# Fitting a helical minibinder to an OmpH family protein

The site on this bacterial OmpH family outer membrane protein poses a problem of mixed chemistry. Along its helices, tyrosines and aliphatic side chains lie among glutamines, acids and a few basic residues. A binder has to cover nonpolar surface while giving the neighbouring polar groups either a partner or access to water.

Target sequence: MLKRLLGALFVALLTVGCAHAADLKVLTVDYSRAIQEIDEGKAAQSRLDRMYEGKKAEIEQLEADIMALQKEYESKVAVLSDAARQEYEQRLYEKQVLYQQTYANADMQMQQAYFSSMEQLMGGLKNVAEEIGRERGVDLVLEVSQGAVLYAKPELDITNDVVKRYNAKSSN

Starting binder, 65 residues: MDEELRRMYELSRRLSRKSTLALIRLFRDSGLPPDERREIREAILKSMRANRRYFAAQYRYYRRR

Here is the predicted structure of the unmutated complex.
Amino acid sequence: MLKRLLGALFVALLTVGCAHAADLKVLTVDYSRAIQEIDEGKAAQSRLDRMYEGKKAEIEQLEADIMALQKEYESKVAVLSDAARQEYEQRLYEKQVLYQQTYANADMQMQQAYFSSMEQLMGGLKNVAEEIGRERGVDLVLEVSQGAVLYAKPELDITNDVVKRYNAKSSN
Amino acid sequence: MDEELRRMYELSRRLSRKSTLALIRLFRDSGLPPDERREIREAILKSMRANRRYFAAQYRYYRRR
């Protein structure tokens, strides 16, 4: 009698567990699209555009200076004293060193600014995606722009909700 | 990194080294023949052109990737 009652309870517990087994609930977010659509992403792009144009102008001015100095040197070199020729050549060398240094710094600064902006934006998007995932009681939120997710049903996509929430939080 | 962007970077670096070495020769050996001075001038121009192309291409990659 006791063994049959324990057996019935055990089966009932198993069937209750099976009846309450839930599907895995997943959401997806596209960070590439979200970054382009959030206000802070647009502001970061505008800031990078201005920085790029400033660096480009600085590089172009040095290029123009070097080209002008080369033209002046070649127009005069046959009639310059050795000392005057050497002075022109030193100026050209110094300007080329400055150019290479300015170019390398501009390249580095553009890369650093881009990386810093992307790191900040992706961190903020992660926080918002986690908030929405927790609020909706899902098991996972997957990022899809990097190719790890080959397919997801469109109804799983919360990118628009992430964008709206991100913008609401950043406007404060 | 985009493979084309990587090739442009490497070309930019190679031409920058070549132009720098050429310019060091000009600075040390004042009075080089006209042909050598022309080669140095052309190396500098090639380097600047490659740098400008890479800088623009890198920025376009970042802007719309």
């Amino acid at each position: 009698m006791l063994k049959r009652l324990l057996g019935a309870l055990f089966v009932a517990l198993l069937t209750v567990g099976c009846a309450h087994a839930a599907d895995l609930k997943v959401l997806t977010v596209d960070y590439s699209r979200a970054i382009q659509e959030i206000d802070e992403g647009k502001a970061a792009q505008s800031r990078l555009d201005r920085m790029y144009e400033g660096k480009k102008a600085e590089i172009e001015q040095l290029e123009a200076d070097i080209m002008a100095l080369q033209k002046e040197y070649e127009s005069k070199v046959a009639v310059l004293s050795d000392a005057a020729r050497q002075e022109y050549e030193q100026r050209l060398y110094e300007k080329q060193v400055l150019y290479q240094q300015t170019y390398a710094n501009a390249d580095m600064q553009m890369q650093q600014a881009y990386f810093s902006s992307m790191e900040q934006l992706m961190g903020g998007l992660k926080n918002v995606a986690e908030e929405i995932g927790r609020e909706r009681g899902v098991d996972l939120v997957l990022e899809v722009s990097q190719g790890a997710v080959l397919y997801a049903k469109p109804e799983l996509d919360i990118t628009n909700d992430v964008v709206k929430r991100y913008n609401a939080k950043s406007s404060n | 990194m985009d493979e084309e962007l990587r090739r442009m970077y490497e070309l930019s670096r190679r031409l920058s080294r070549k132009s720098t070495l050429a310019l060091i020769r000009l600075f040390r050996d004042s009075g080089l023949p006209p042909d050598e001075r022309r080669e140095i001038r052309e190396a500098i121009l090639k380097s600047m052109r490659a740098n400008r192309r890479y800088f623009a291409a890198q920025y376009r990659y970042y802007r719309r990737r």

All structures and binding outcomes here are computer predictions of the interface, and none has been measured.

The binder meets the target with two helices joined by a loop. Each mutant is made from, and compared with, the template, meaning the best design so far. The first template is the starting binder, and edits are carried forward only when they improve on the template. Edited positions always belong to the binder.

## Phe55→Trp

Phe55→Trp is predicted to be damaging. In the template, this helix 2 phenylalanine nestles among target Tyr52, Lys55, Lys56, Ile59, Tyr103, Ala106, Asp107 and Met110. Tryptophan keeps much of that environment but loses target Lys56 and Ile59, suggesting that the larger ring cannot sit in the pocket as snugly.

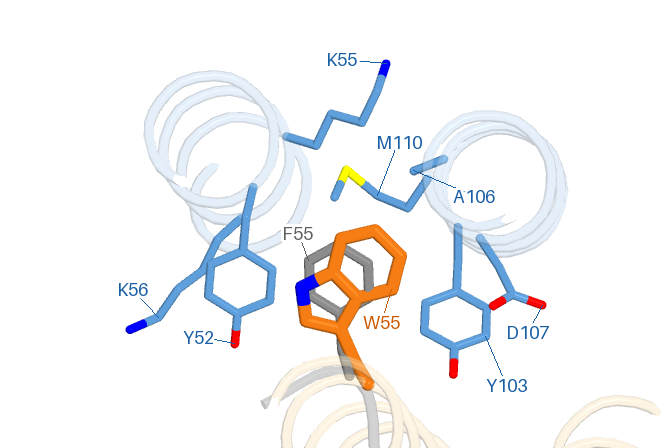
Phe55→Trp, with the old side chain gray, the new one orange, and target residues including Tyr52, Tyr103 and Met110 blue. Dashes in these pictures mark polar contacts in a single prediction; the discussion ignores those that don't recur across predictions.

## Phe55→Glu

The prediction for Phe55→Glu is also damaging. Of the phenylalanine's packing partners, glutamate retains only target Tyr103, and it brings a negative charge close to target Asp107. The binder shifts, and its Leu23 leaves target Leu92 and Gln96. Lost packing and charge repulsion probably both contribute.

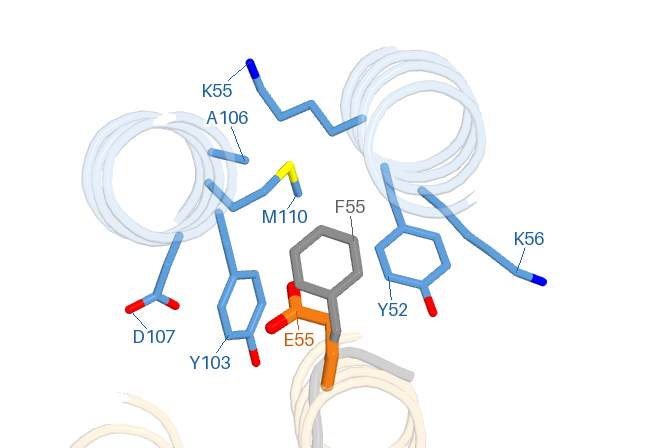
Phe55→Glu with target residues including Tyr52, Tyr103 and Asp107.

## Ser30→Gly, Asn51→His and Arg63→Lys

Together, Ser30→Gly, Asn51→His and Arg63→Lys are predicted to be damaging. Loop position 30 only grazes the target either way. On helix 2, lysine preserves the salt bridge to target Asp49, while histidine keeps asparagine's hydrogen bonds with target Tyr99 and Tyr103 and adds packing against that Tyr99. These contacts do not explain the decline.

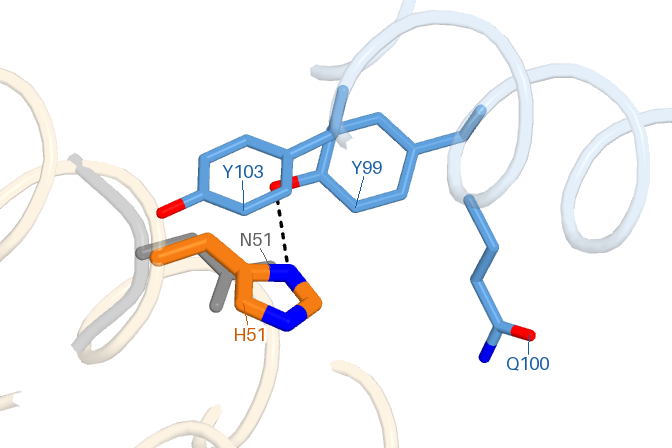
Asn51→His beside target Tyr99, Gln100 and Tyr103.

## Ser30→Asp, Ala56→Pro and Tyr59→Phe

The mutant carrying Ser30→Asp, Ala56→Pro and Tyr59→Phe is predicted to be severely damaging. Without its hydroxyl, helix 2 residue 59 loses hydrogen bonds to target Gln45 and Asp49, though it still lies against target Tyr52 and Met110. Binder Pro56 also meets target Tyr52, Asp30 in the loop finds no lasting partner, and the binder shifts. Proline lacks the backbone NH that sustains a helix, so distortion is as plausible a cause as the missing hydroxyl.

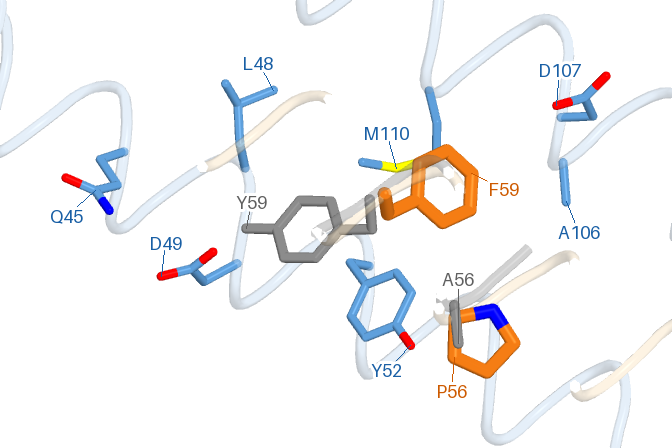
Tyr59→Phe and Ala56→Pro with target residues including Gln45, Asp49 and Tyr52.

## Ser19→Gln, Phe27→Val and Tyr54→Arg

Combining Ser19→Gln, Phe27→Val and Tyr54→Arg is strongly damaging in the prediction. Binder positions 19 and 54 remain marginal contacts. On helix 1, valine rests on target Tyr93, whereas phenylalanine reaches target Gln90. The binder moves, giving up packing against target Tyr73, Glu89 and Leu92. That loosening may explain the result, but no single edit can be blamed.

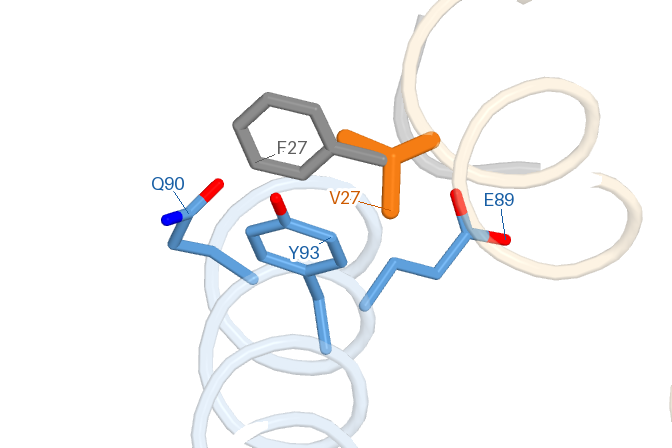
Phe27→Val near target Glu89, Gln90 and Tyr93.

## Arg63→Asn

Arg63→Asn is predicted to be tolerated, with no gain to carry forward. Near the end of helix 2, a salt bridge to target Asp49 and packing against target Gln45 give way to a hydrogen bond with that glutamine. The ion pair appears dispensable, as those near a solvent-exposed edge often are.

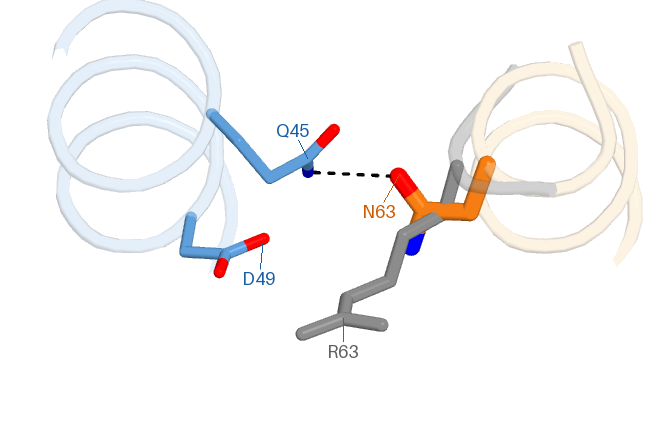
Arg63→Asn beside target Gln45 and Asp49.

## Ile44→Val, Tyr54→Phe and Tyr59→Arg

Ile44→Val, Tyr54→Phe and Tyr59→Arg are predicted to be highly damaging as a set. Binder positions 44 and 54 only brush the target before and after. Arginine forms salt bridges with target Asp49 and Glu53, but loses tyrosine's hydrogen bond to target Gln45 and its packing against target Leu48 and Met110. Complementary charge may be a poor substitute for a polar ring here, although the other edits could contribute.

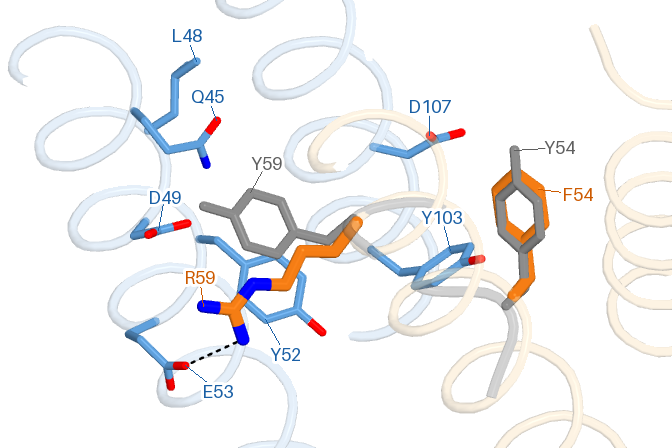
Tyr59→Arg and Tyr54→Phe with target residues including Asp49, Glu53 and Tyr103.

## Leu26→Tyr, Ser30→Lys and Arg37→Val

The predicted effect of Leu26→Tyr, Ser30→Lys and Arg37→Val is severely damaging. The new helix 1 tyrosine keeps contact with target Glu89 and adds a hydrogen bond to it, while the loop lysine stays peripheral. Valine, early in helix 2, loses arginine's packing against target Tyr73 and Val77 and its salt bridge to target Glu74. Its short reach is a likely cause, though it is not tested alone.

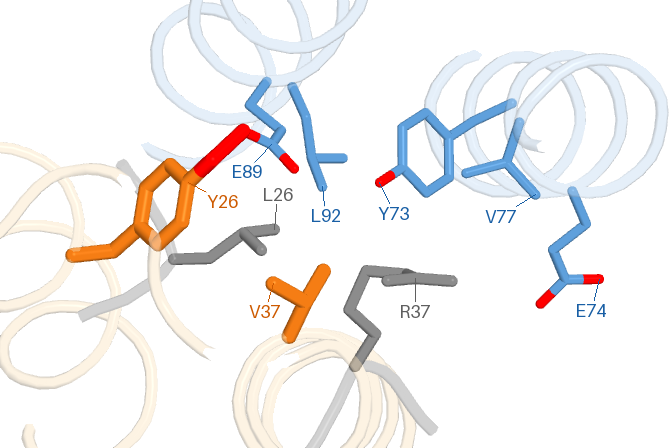
Leu26→Tyr and Arg37→Val with target residues including Tyr73, Glu74 and Glu89.

## Ile44→Leu

Ile44→Leu is predicted to be damaging. Isoleucine makes only glancing contact from helix 2, whereas leucine settles against target Leu92 and Gln96. Binder Leu23 meanwhile loses target Leu92, so the side chains may compete for one patch. Other contacts are gained, which leaves the explanation uncertain.

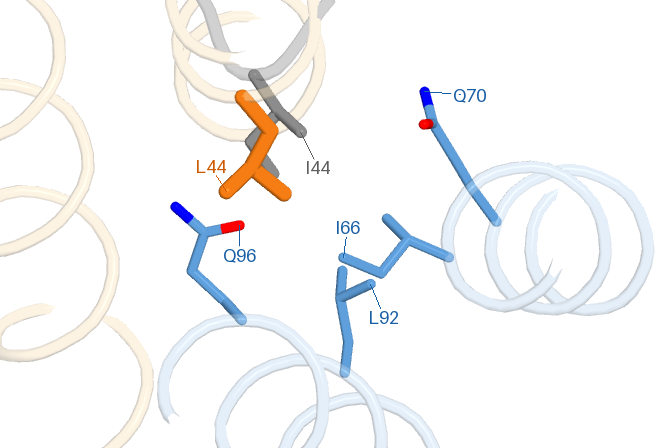
Ile44→Leu among target Ile66, Gln70, Leu92 and Gln96.

## Leu23→Thr, Tyr54→Ser and Arg64→Tyr

Making Leu23→Thr, Tyr54→Ser and Arg64→Tyr at once is predicted to be very damaging. On helix 1, leucine covers target Leu92 and Gln96, but the smaller, polar threonine has no persistent contact. Binder positions 54 and 64 hardly engage the target in either form. Binder Arg37 also leaves target Tyr73 and approaches the like charge of target Arg85. Weaker nonpolar packing may matter, but the edits cannot be separated.

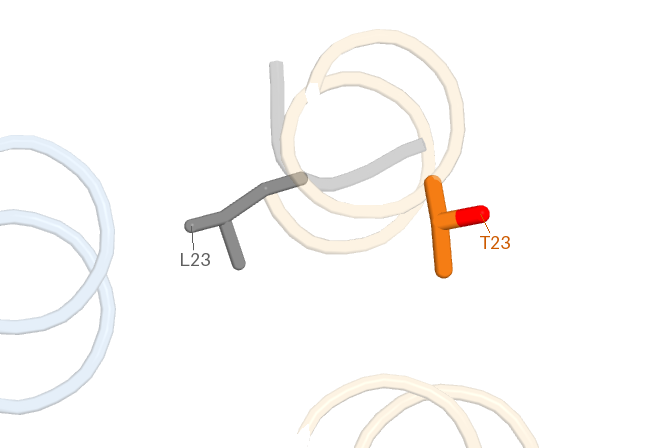
Leu23→Thr, with the old binder overlaid on the new pose and no target residue near enough to draw.

## Asn51→His

On its own, Asn51→His is predicted to be damaging. Histidine again preserves the hydrogen bond to target Tyr99 and the backbone hydrogen bond with target Tyr103, and packs against both residues. The contacts show no obvious fault, but this edit could account for the decline of the earlier mutant containing it.

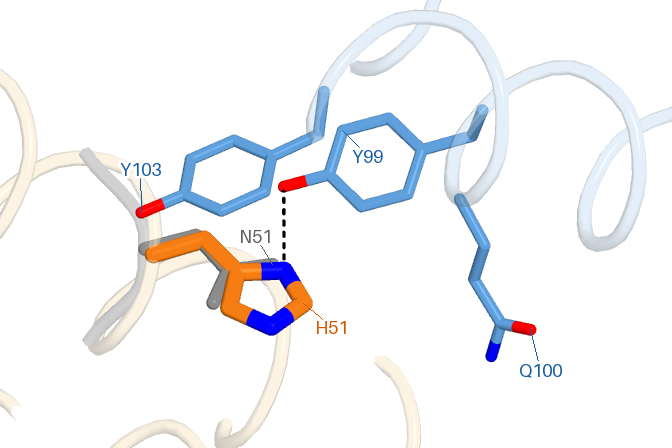
Asn51→His with target Tyr99, Gln100 and Tyr103.

## Asn51→Tyr

For Asn51→Tyr, the prediction is severely damaging. The ring lies against target Tyr99 and Tyr103, but asparagine's hydrogen bonds to them disappear, as does the bond from binder Tyr59 to target Gln45. Taken with histidine, this suggests that position 51 suits a small polar group: added bulk costs something, and bulk without the hydrogen bonds costs more.

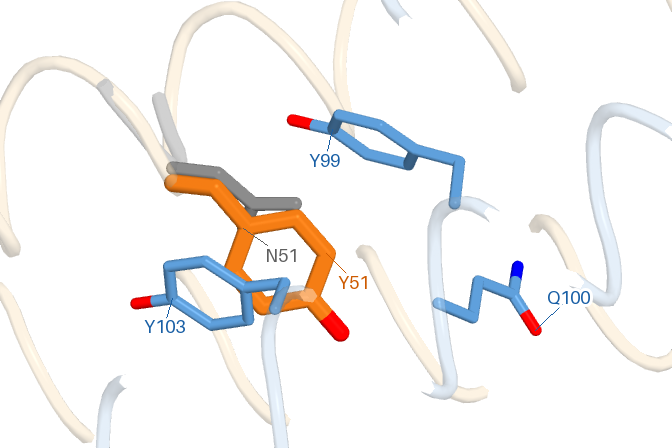
Asn51→Tyr beside target Tyr99, Gln100 and Tyr103.

## Arg37→Tyr

Arg37→Tyr is predicted to be tolerated, leaving the template unchanged. Tyrosine gives up the salt bridge to target Glu74 and contact with target Val77, yet lies against target Tyr73 and Glu74. Compared with the valine-containing mutant, this implies that reaching the surface matters more than carrying a positive charge.

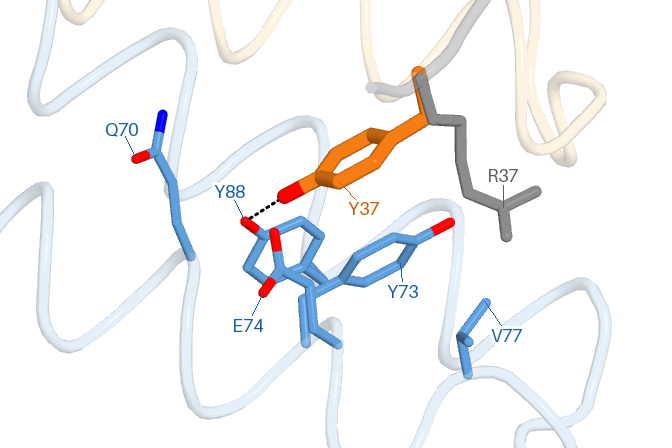
Arg37→Tyr with target residues including Tyr73, Glu74 and Val77.

## Ser12→Phe, Arg63→Pro and Arg64→Ser

Ser12→Phe, Arg63→Pro and Arg64→Ser are predicted to be neutral overall and are not kept. Helix 1 position 12 loses its faint contact with target Tyr103. Proline trades the salt bridge to target Asp49 for packing against target Tyr114, with which binder Ser64 makes a backbone hydrogen bond. The binder shifts, its Leu23 disengaging while its Arg13 pairs with target Asp107, so gains may offset losses. Proline probably disturbs little so near the chain's end.

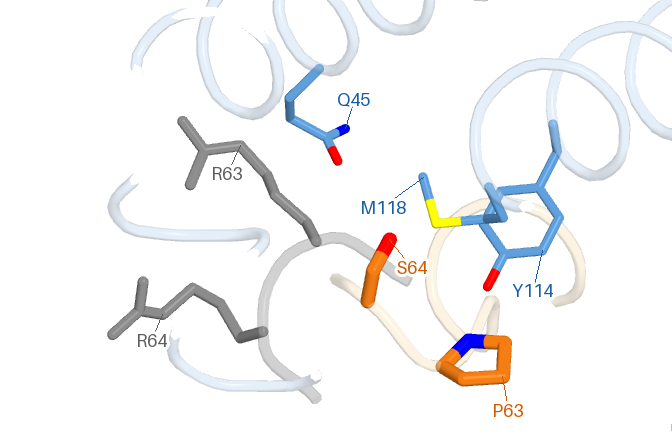
Arg63→Pro and Arg64→Ser near target Gln45, Tyr114 and Met118, with the old binder overlaid on the new pose.

## Tyr59→His

Tyr59→His is predicted to be advantageous, and this mutant becomes the template. Histidine retains hydrogen bonding to target Asp49 and packing against target Tyr52. It lets go of target Gln45, Leu48 and Met110, but packs against and hydrogen bonds to target Tyr114. A compact ring that also hydrogen bonds seems to suit this acidic, aromatic patch, and neither phenylalanine nor arginine offers both features.

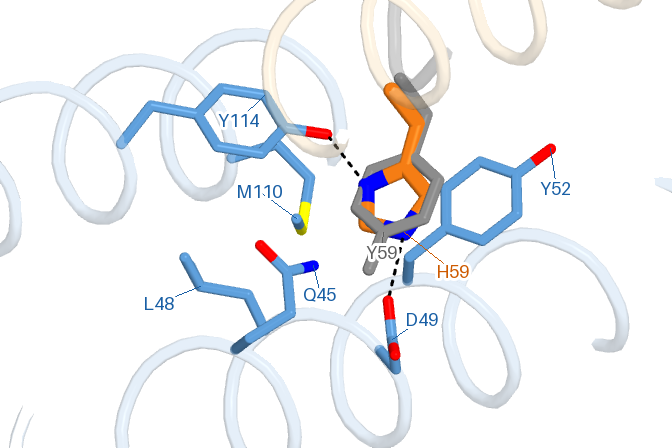
Tyr59→His with target residues including Asp49, Tyr52 and Tyr114.

## Leu23→Val, Phe27→Tyr and Met48→Phe

Added to the His59 template, Leu23→Val, Phe27→Tyr and Met48→Phe are predicted to be advantageous, and all are carried forward. In that template, binder Leu23 has no lasting contact, while binder Phe27 covers target Glu89, Leu92 and Gln96. Now valine takes up target Leu92, Tyr93 and Gln96, and tyrosine lies along target Glu89 and Gln90.

On helix 2, phenylalanine keeps methionine's contacts with target Glu63, Ile66 and Tyr99 and adds target Met67. Binder Ser19 and Thr20 gain hydrogen bonds to target Gln100 and Gln96, respectively. Both helices appear better seated, but the credit belongs to the set.

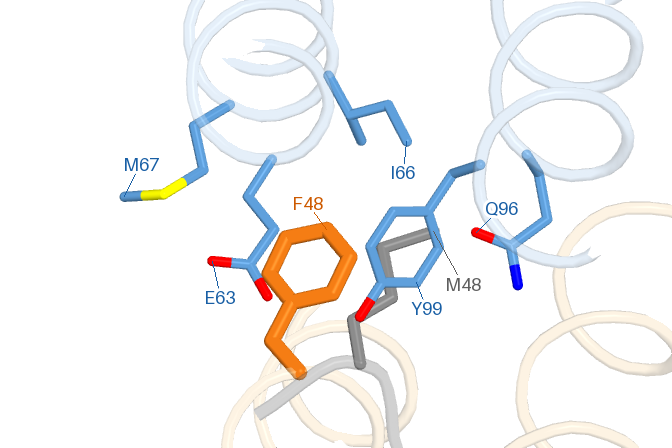
Met48→Phe with target residues including Glu63, Ile66, Met67 and Tyr99.

## Arg41→Tyr, Tyr62→Phe and Arg63→Ser

The combination of Arg41→Tyr, Tyr62→Phe and Arg63→Ser is predicted to be tolerated and does not replace the template. Along helix 2, Tyr41 exchanges a salt bridge with target Glu74 for a hydrogen bond, and binder Phe62 still meets target Tyr114. Serine drops the ion pair with target Asp49 and bonds to target Gln45. Neutral polar contacts seem able to stand in for these charges.

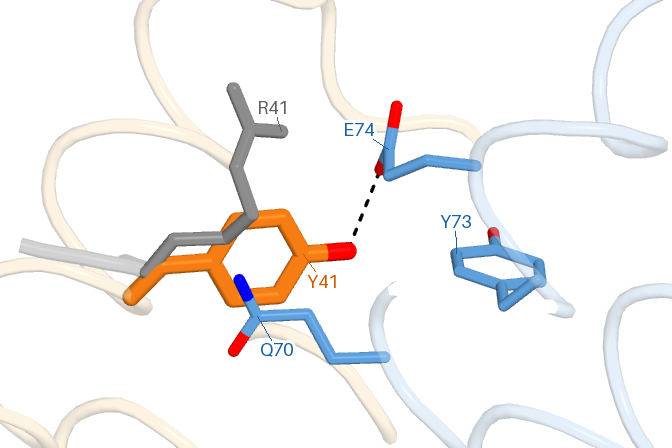
Arg41→Tyr beside target Gln70, Tyr73 and Glu74.

## Gly31→Arg, Phe55→Val and Arg63→Gln

Gly31→Arg, Phe55→Val and Arg63→Gln together are predicted to be severely damaging. Valine reaches only target Tyr52 and Tyr103 within the phenylalanine's pocket. Unlike glycine, the loop arginine pairs with target Asp82, but it also nears the positive target Arg85. Glutamine loses the salt bridge to target Asp49. Given the earlier single edits at binder positions 55 and 63, the underfilled pocket is the likeliest cause.

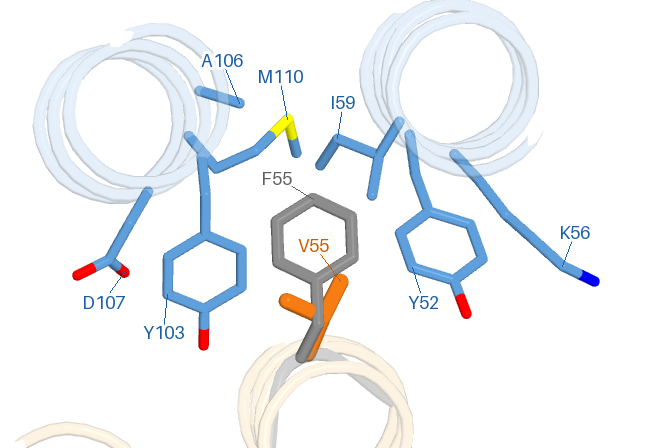
Phe55→Val with target residues including Tyr52, Ile59, Tyr103 and Met110.

## Ser30→Asn, Phe48→Ala and Ala56→Pro

The prediction for Ser30→Asn, Phe48→Ala and Ala56→Pro is strongly damaging. In this template, binder Ser30 hydrogen bonds to target Arg85 and Glu89, and asparagine does neither. Alanine at 48 keeps target Tyr99 but loses target Glu63, Ile66 and Met67. Proline, like the alanine it replaces, only skims target Tyr52, and it may distort helix 2. Any of these changes could contribute.

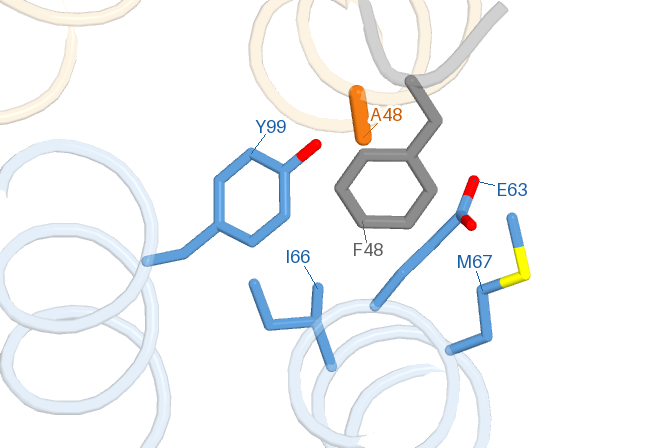
Phe48→Ala among target Glu63, Ile66, Met67 and Tyr99.

## The resulting design

The best design overall carries Leu23→Val, Phe27→Tyr, Met48→Phe and Tyr59→His. It is predicted to bind better than the starting binder, and its interface is modelled with confidence.

Final sequence: MDEELRRMYELSRRLSRKSTLAVIRLYRDSGLPPDERREIREAILKSFRANRRYFAAQHRYYRRR

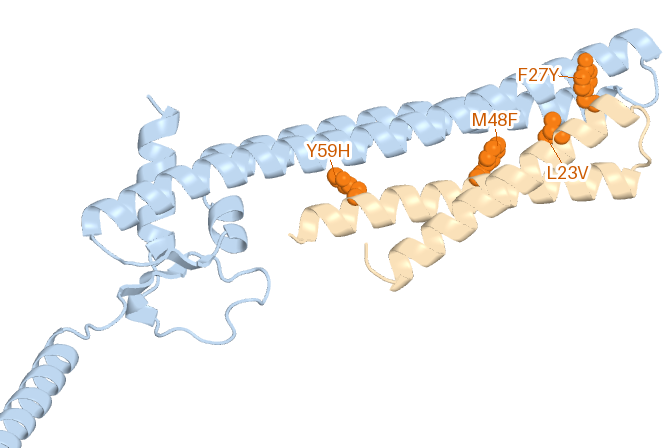
The final complex, with the target pale blue, the binder pale orange, and side chains that differ from the start as orange spheres.

## What this target wants from a binder

The predictions favor an interface built around binder positions 48, 51, 55 and 59 on helix 2. Phenylalanine at 55 suits the pocket around target Tyr52, Ile59, Tyr103 and Met110 better than any replacement tried. At 51 they favor a small hydrogen-bonding asparagine beside target Tyr99 and Tyr103. At 59 they favor histidine, whose contacts with target Asp49 and Tyr52 persist in the final model, although those with target Tyr114 do not.

Combined edits also point to a large hydrophobic side chain at 48, against target Ile66 and Met67, and to an aliphatic residue at 23 with an aromatic one at 27 on helix 1. Binder Ser16, Ser19 and Thr20 supply hydrogen bonds to the nearby target glutamines. Position 37 appears to need enough reach to cover target Tyr73, while the charges at binder positions 37, 41 and 63 are each replaceable in at least one mutant.

The predictions weigh against resizing or charging position 55, enlarging 51, and placing leucine at 44. With less certainty, because the edits come in groups, they also disfavor proline at 56, short side chains at 37 or 48, threonine at 23, and phenylalanine or arginine at 59. Overall, they favor close packing and well-placed hydrogen bonds over additional salt bridges.